# Nanobody mutants against an AlpA family transcriptional regulator

The target is an AlpA family transcriptional regulator from Pseudomonadota, and the sequence used may represent one domain of the protein. The site combines an alanine-rich C-terminal helix with a neighboring loop.

Target sequence: MQSQPVTLIRRVELQRRVGLSKSAIYDRLDPKSTRHDPSFPRPVSLGGGRAVGFLEHEVDAYIAALVEASRAAA

Starting nanobody (VHH): QVQLQESGGGLVQPGGSLRLSCAASGTIISITILGWYRQAPGKERELVASILGDGLTLYAESVEGRFTISRDNVKNTLYLQMNSLKPEDTAMYYCRDFTTRSWGQGTQVTVSS

All structures and binding effects described here were computed, not measured. Residues are numbered sequentially along each chain, without an antibody numbering scheme.

The helical part of the site spanned target A61 to A73, and the loop contributed H36 to S39 and R42. In the starting model, binder I33, L47, L52, L58 and F98 lay against the helix, while I31 and D54 met the loop. Binder Y37 and R96 engaged target E68, and binder S50 hydrogen-bonded to the backbone of target A69.

## 1. D54Y

Binder D54, in CDR2, rested against D37 in the target loop. Replacing it with tyrosine sharply reduced predicted binding, and the starting design was kept. The mutant could not be placed reliably on the target. Although the mutation removed an acid lying beside another acid, the aromatic ring may have been too bulky, or the aspartate may have helped shape the CDR2 turn.

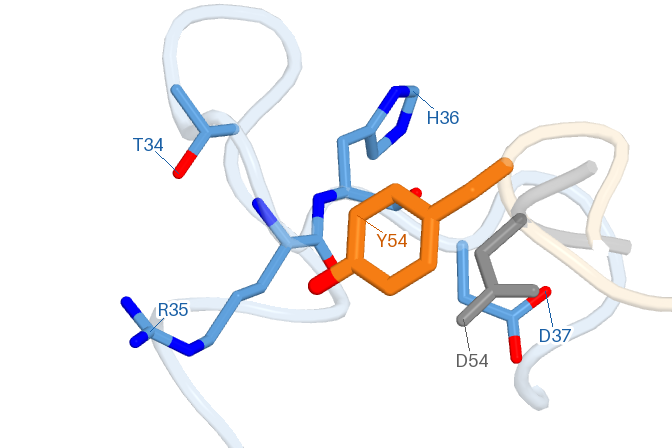
D54Y laid onto the earlier design's pose near target T34, R35, H36 and D37, with the old side chain gray, the new one orange and target residues blue. These views use one predicted model apiece and draw its polar contacts as dashes; the discussion ignores those that don't recur across predictions.

## 2. R96H

Binder R96, in CDR3, formed a salt bridge with target E68. The histidine mutant was predicted to bind far worse and was dropped. It yielded no dependable complex. Histidine is shorter and mostly neutral, so it probably offered E68 a poorer partner, though arginine may also have supported the surrounding binder residues.

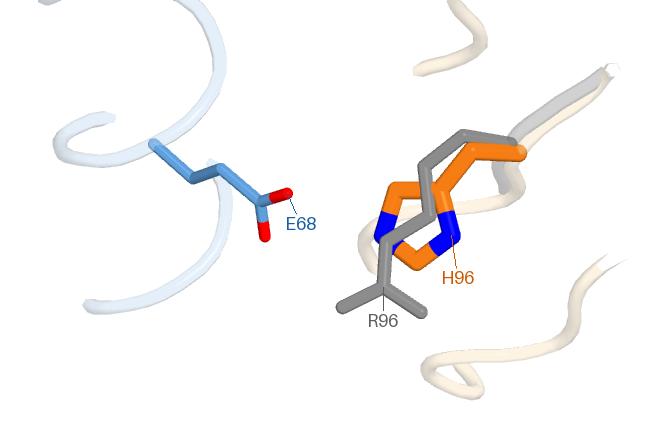
R96H laid onto the earlier design's pose, with target E68.

## 3. T99V

Binder T99, in CDR3, only grazed target A65. With valine there, predicted binding was improved, and this mutant became the best design so far. V99 lightly touched target A61 and A65. Valine keeps threonine's branched shape but has a methyl in place of the hydroxyl, which likely suited these nonpolar alanines.

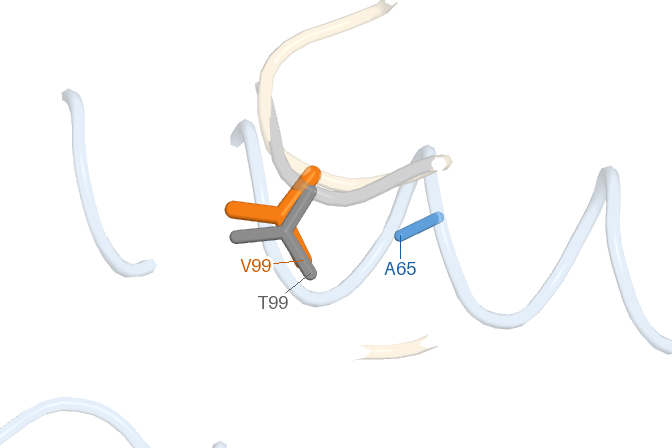
T99V beside target A65.

## 4. I33Q+R96H

Binder I33, in CDR1, sat against target S39, Y62 and L66, while R96 paired with E68. Together, the mutations were predicted to diminish binding greatly, and neither was kept. No convincing binding arrangement emerged. A polar amide may fit poorly against Y62 and L66, but R96H had been very damaging alone, so the effect of I33Q could not be separated.

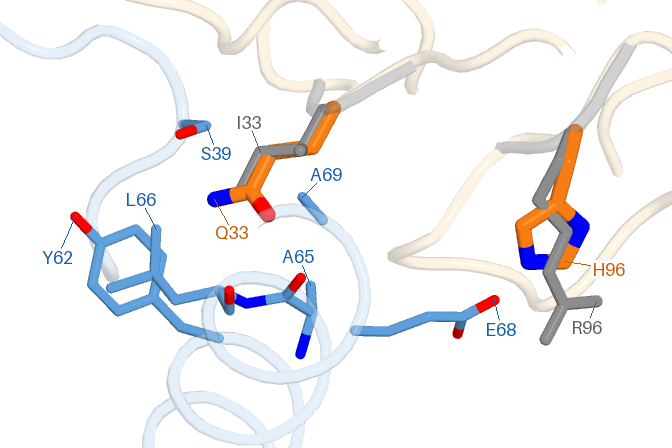
I33Q+R96H laid onto the earlier design's pose, with target S39, Y62, A65, L66, E68 and A69.

## 5. L58N

Binder L58, in CDR2, leaned on target S70 near the end of the helix. Predicted binding was strongly reduced by asparagine, so leucine stayed. The mutant's position on the target was uncertain. A shorter, polar side chain would probably cover this largely alanine surface less well.

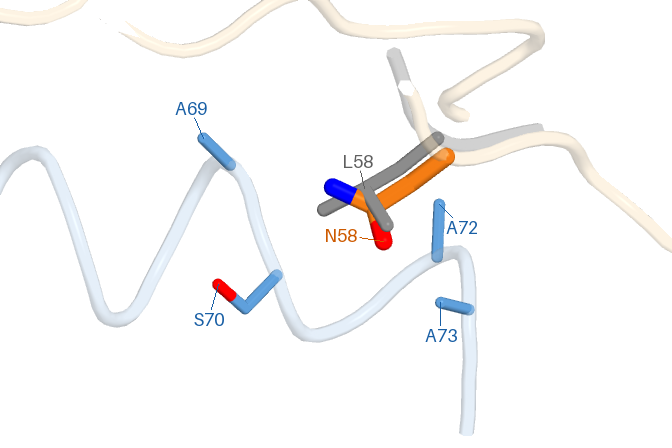
L58N with target A69, S70, A72 and A73.

## 6. I31R

Binder I31, in CDR1, lay against target P38. The arginine mutant was predicted to bind better and became the best design so far, carrying I31R+T99V. R31 kept the P38 contact, as arginine's long aliphatic stem can do against a proline ring. Elsewhere, binder V99 settled onto target A65 and binder I33 lost its contact with target S39. No new salt bridge appeared, and these small shifts did not clearly explain the gain.

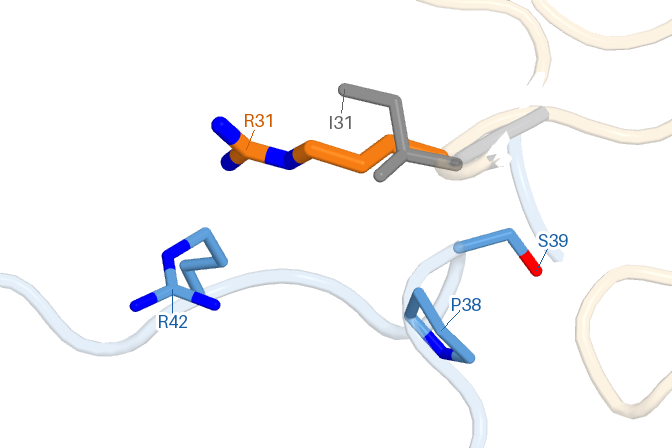
I31R with target P38, S39 and R42.

## 7. R31V+V99I

Binder R31 contacted target P38, and binder V99 contacted target A65. After both were replaced, predicted binding was essentially unchanged, and the best design so far was retained. V31 still met P38, while I99 brushed target S39, A61, Y62 and A65 without fitting closely against any. The result suggested that position 31 did not require a positive charge, although the two mutations could have offset each other.

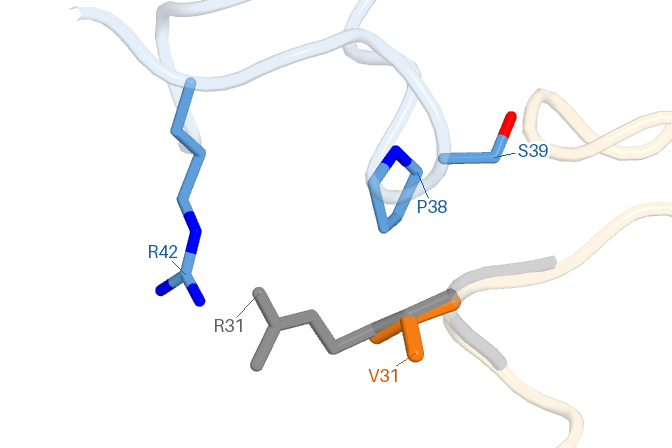
R31V with target P38, S39 and R42.

## 8. G53L

Binder G53, in CDR2, made only faint contact with target D37, P38 and S39. Leucine was predicted to diminish binding severely and was not adopted. The model gave no trustworthy pose. Faint contact need not mean spare room: glycine may have allowed a close approach to the target loop, or a backbone turn that other residues adopt poorly.

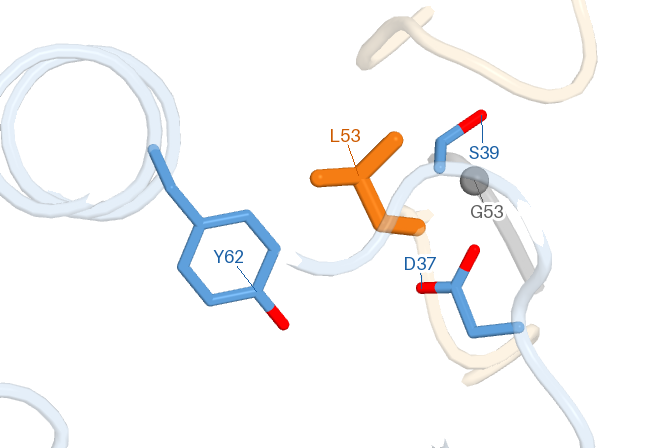
G53L with target D37, S39 and Y62.

## 9. G53R+R96L

Binder G53 skimmed the target loop, and R96 supplied the salt bridge to target E68. This double mutant was predicted to bind much worse and was discarded. It had no well-defined placement. Arginine might have crowded the loop despite the nearby acidic D37, and leucine could not pair with E68. Either mutation could have been responsible.

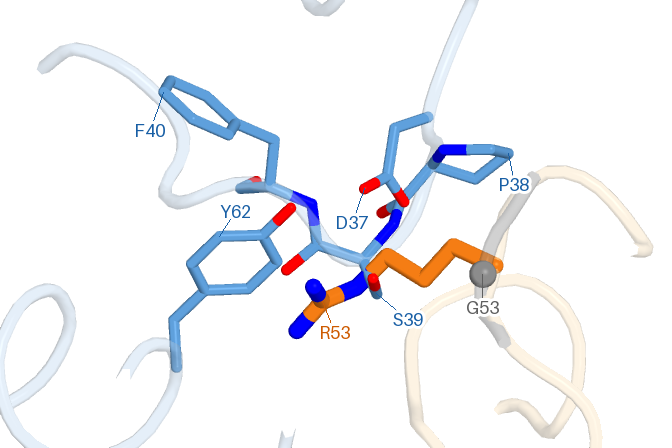
G53R laid onto the earlier design's pose, with target D37, P38, S39, F40 and Y62.

## 10. L58M

In the best design so far, binder L58 lightly touched target A69, S70, A72 and A73. Methionine left predicted binding about the same and was not carried forward. M58 fitted more closely against A69 and S70, while binder V99 lost its close contact with target A65. Set beside L58N, this suggested that position 58 needed a sizable nonpolar side chain, with some freedom of shape.

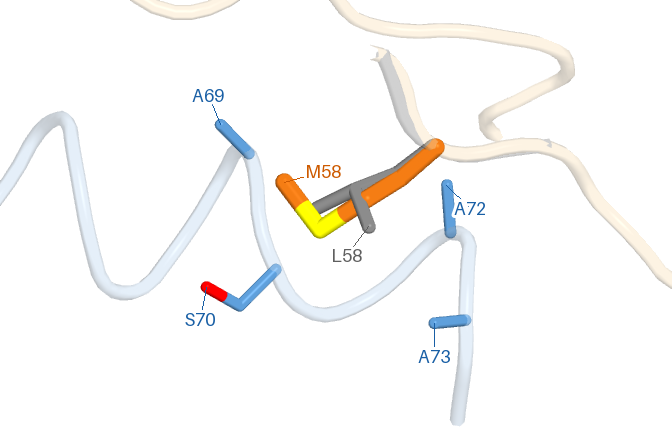
L58M with target A69, S70, A72 and A73.

## 11. G53D

Binder G53 lay at the edge of target D37, P38 and S39. With aspartate, predicted binding was greatly reduced, and glycine remained. No reliable complex was obtained. Repulsion from D37 could have contributed, but leucine had also fared badly, making limited space or backbone geometry the more general explanation.

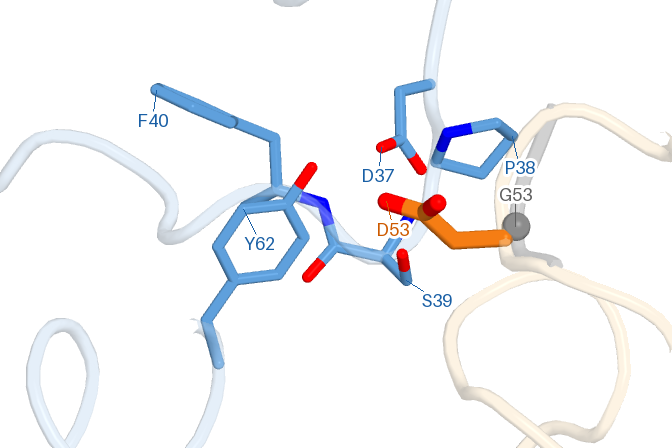
G53D laid onto the earlier design's pose, with target D37, P38, S39, F40 and Y62.

## 12. T32E+F98D

Binder T32, in CDR1, just reached target S39, while F98, in CDR3, covered target A65, E68 and A69. The two acids together were predicted to diminish binding drastically, and both were set aside. The mutant could not be docked with confidence. D98 would replace a hydrophobic cover with a negative charge beside E68, a plausible penalty, though T32E might also have contributed.

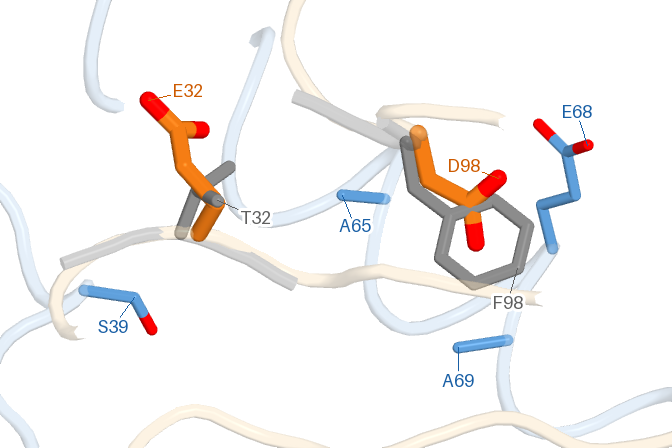
T32E+F98D laid onto the earlier design's pose, with target S39, A65, E68 and A69.

## 13. S50F

Binder S50, in CDR2, touched target A69 and hydrogen-bonded to its backbone. The phenylalanine mutant was predicted to bind far worse, so serine was kept. Its binding mode was unresolved. Phenylalanine lacks the hydroxyl for that bond, and its ring probably could not fit where the helix approached so closely.

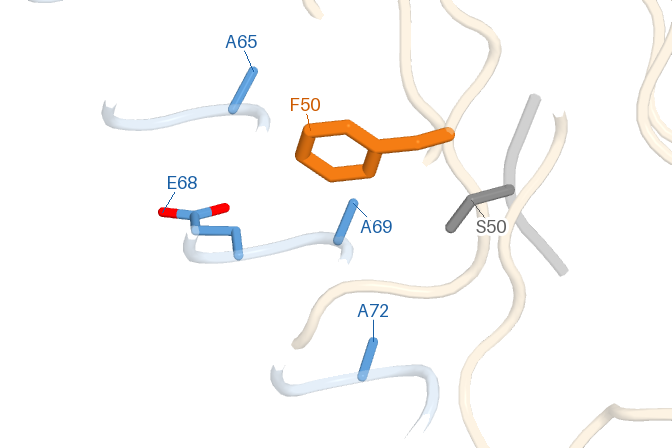
S50F with target A65, E68, A69 and A72.

## 14. S30F+R31Q

In CDR1, binder S30 grazed target P38 and R31 rested against it. Predicted binding was effectively unchanged by this pair, which was not retained. F30 touched P38 only lightly, and Q31 brushed P38 and S39. The added ring found no substantial surface to cover, and this edge of the interface appeared to tolerate varied chemistry.

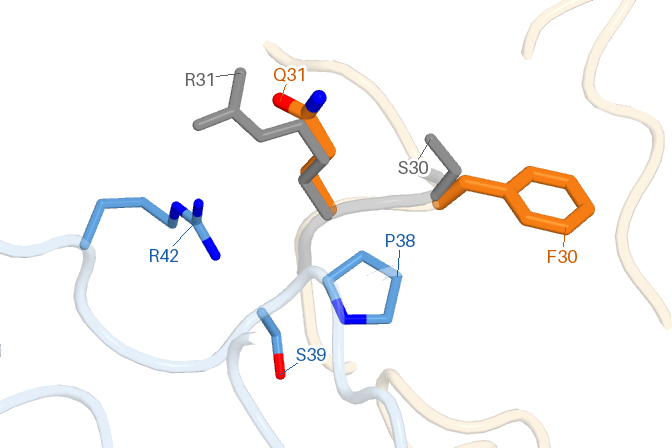
S30F+R31Q with target P38, S39 and R42.

## 15. T32H

Binder T32 had only marginal contact with target S39. Histidine caused a large reduction in predicted binding and was rejected. No credible pose was found, and so slight an original contact did not explain the loss. Threonine may have supported the CDR1 shape next to binder I33, which would also mean that T32E could have mattered in the earlier double mutant.

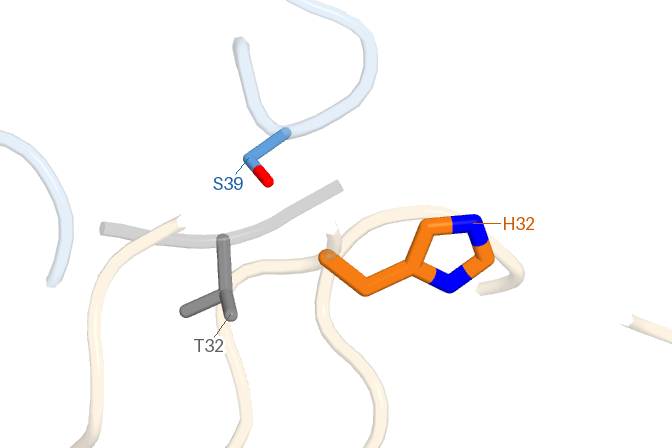
T32H beside target S39.

## 16. S30G+L52Y

Binder S30 lightly touched target P38, and L52, in CDR2, sat against target L66. The pair was predicted to boost binding and joined I31R+T99V in the best design so far. G30 still only grazed P38. Y52 kept the L66 contact, extended onto target A69 and hydrogen-bonded to the backbone of target S70. A ring with a polar tip plausibly suited this nonpolar helix face and its accessible backbone, but neither mutation was tested alone, so the gain belonged to the pair.

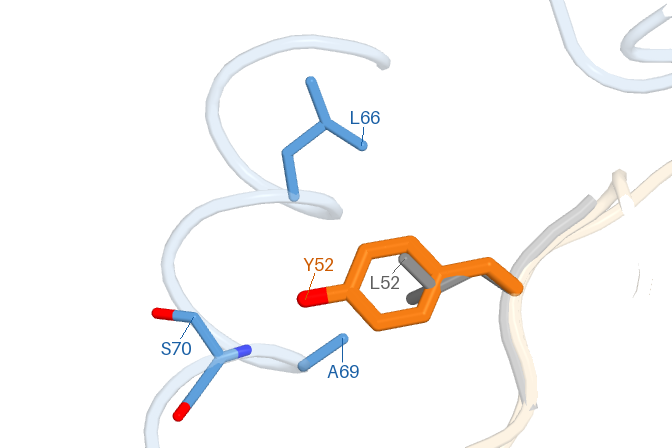
L52Y with target L66, A69 and S70.

## 17. G53S

Binder G53, now following Y52, bordered target D37, P38 and S39. The serine mutant was predicted to bind much worse and was not kept. It could not be positioned dependably. That even a small, neutral side chain fared like leucine and aspartate strengthened the inference that glycine itself was needed, for clearance or backbone conformation.

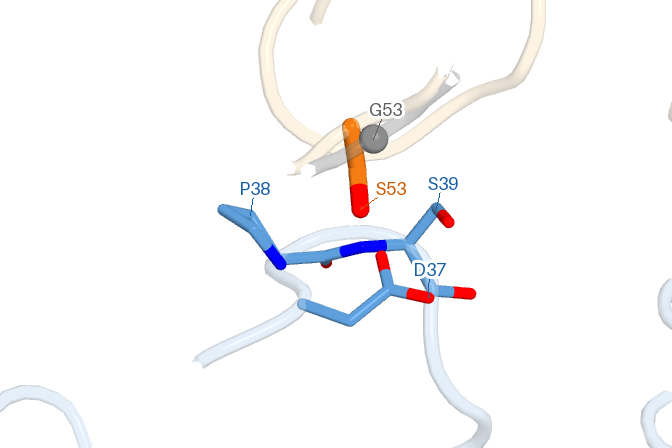
G53S laid onto the earlier design's pose, with target D37, P38 and S39.

## 18. F98L

Binder F98 lay across target A65, E68 and A69. With leucine, predicted binding was about unchanged, and phenylalanine was retained. L98 covered the same residues, suggesting that hydrophobic bulk mattered more than aromaticity. The salt bridge between binder R96 and target E68 disappeared without an evident net cost, so loss of that bridge may not fully explain the R96H result.

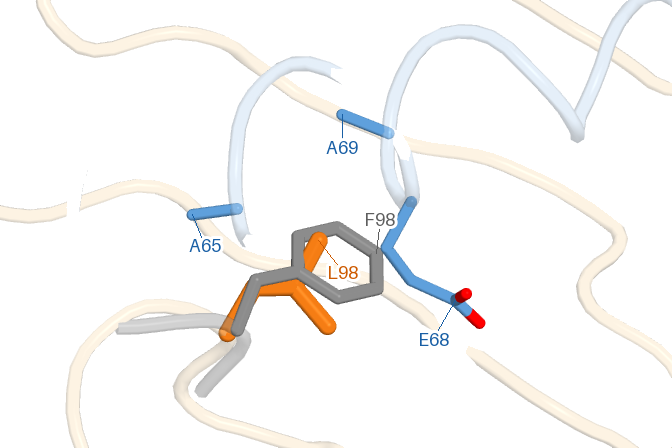
F98L with target A65, E68 and A69.

## The best design and what the target favors

The best design overall was mutant 16, carrying S30G+I31R+L52Y+T99V. It was predicted to bind far better than the starting nanobody, with a confidently modelled interface.

Final sequence: QVQLQESGGGLVQPGGSLRLSCAASGTIIGRTILGWYRQAPGKERELVASIYGDGLTLYAESVEGRFTISRDNVKNTLYLQMNSLKPEDTAMYYCRDFVTRSWGQGTQVTVSS

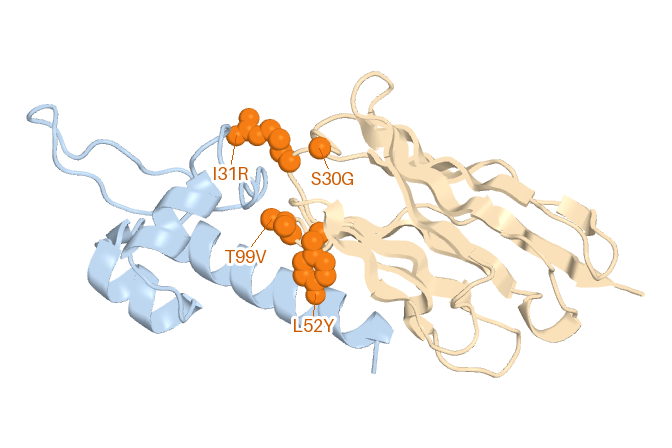
The whole final complex, with the target pale blue, the binder pale orange and side chains that differ from the start as orange spheres.

The predictions favored nonpolar coverage of the target helix. Binder I33 met target Y62, A65 and L66, framework L47 met A69, R71 and A72, and L58, F98 and V99 covered further parts of the same helix. Valine was preferred to threonine at 99, while methionine at 58 and leucine at 98 were comparable alternatives. Tyrosine at 52, introduced with G30, combined coverage with a backbone hydrogen bond.

Polar contacts framed this surface. Binder Y37 and R96 engaged target E68, and arginine was the favored residue at 96 even though its salt bridge seemed dispensable in one mutant. The small S50 bonded to the backbone of target A69, and binder A60 made a backbone-to-backbone hydrogen bond with target A72.

Near the target loop, the predictions allowed variety at binder positions 30 and 31. R31 covered target P38 but sat near the like-charged R42, so its charge was not an evident advantage. They favored keeping T32, G53 and D54, and avoiding bulk at 50, any side chain at 53, a short polar residue at 58 and, less certainly, a polar residue at 33 or an acid at 98.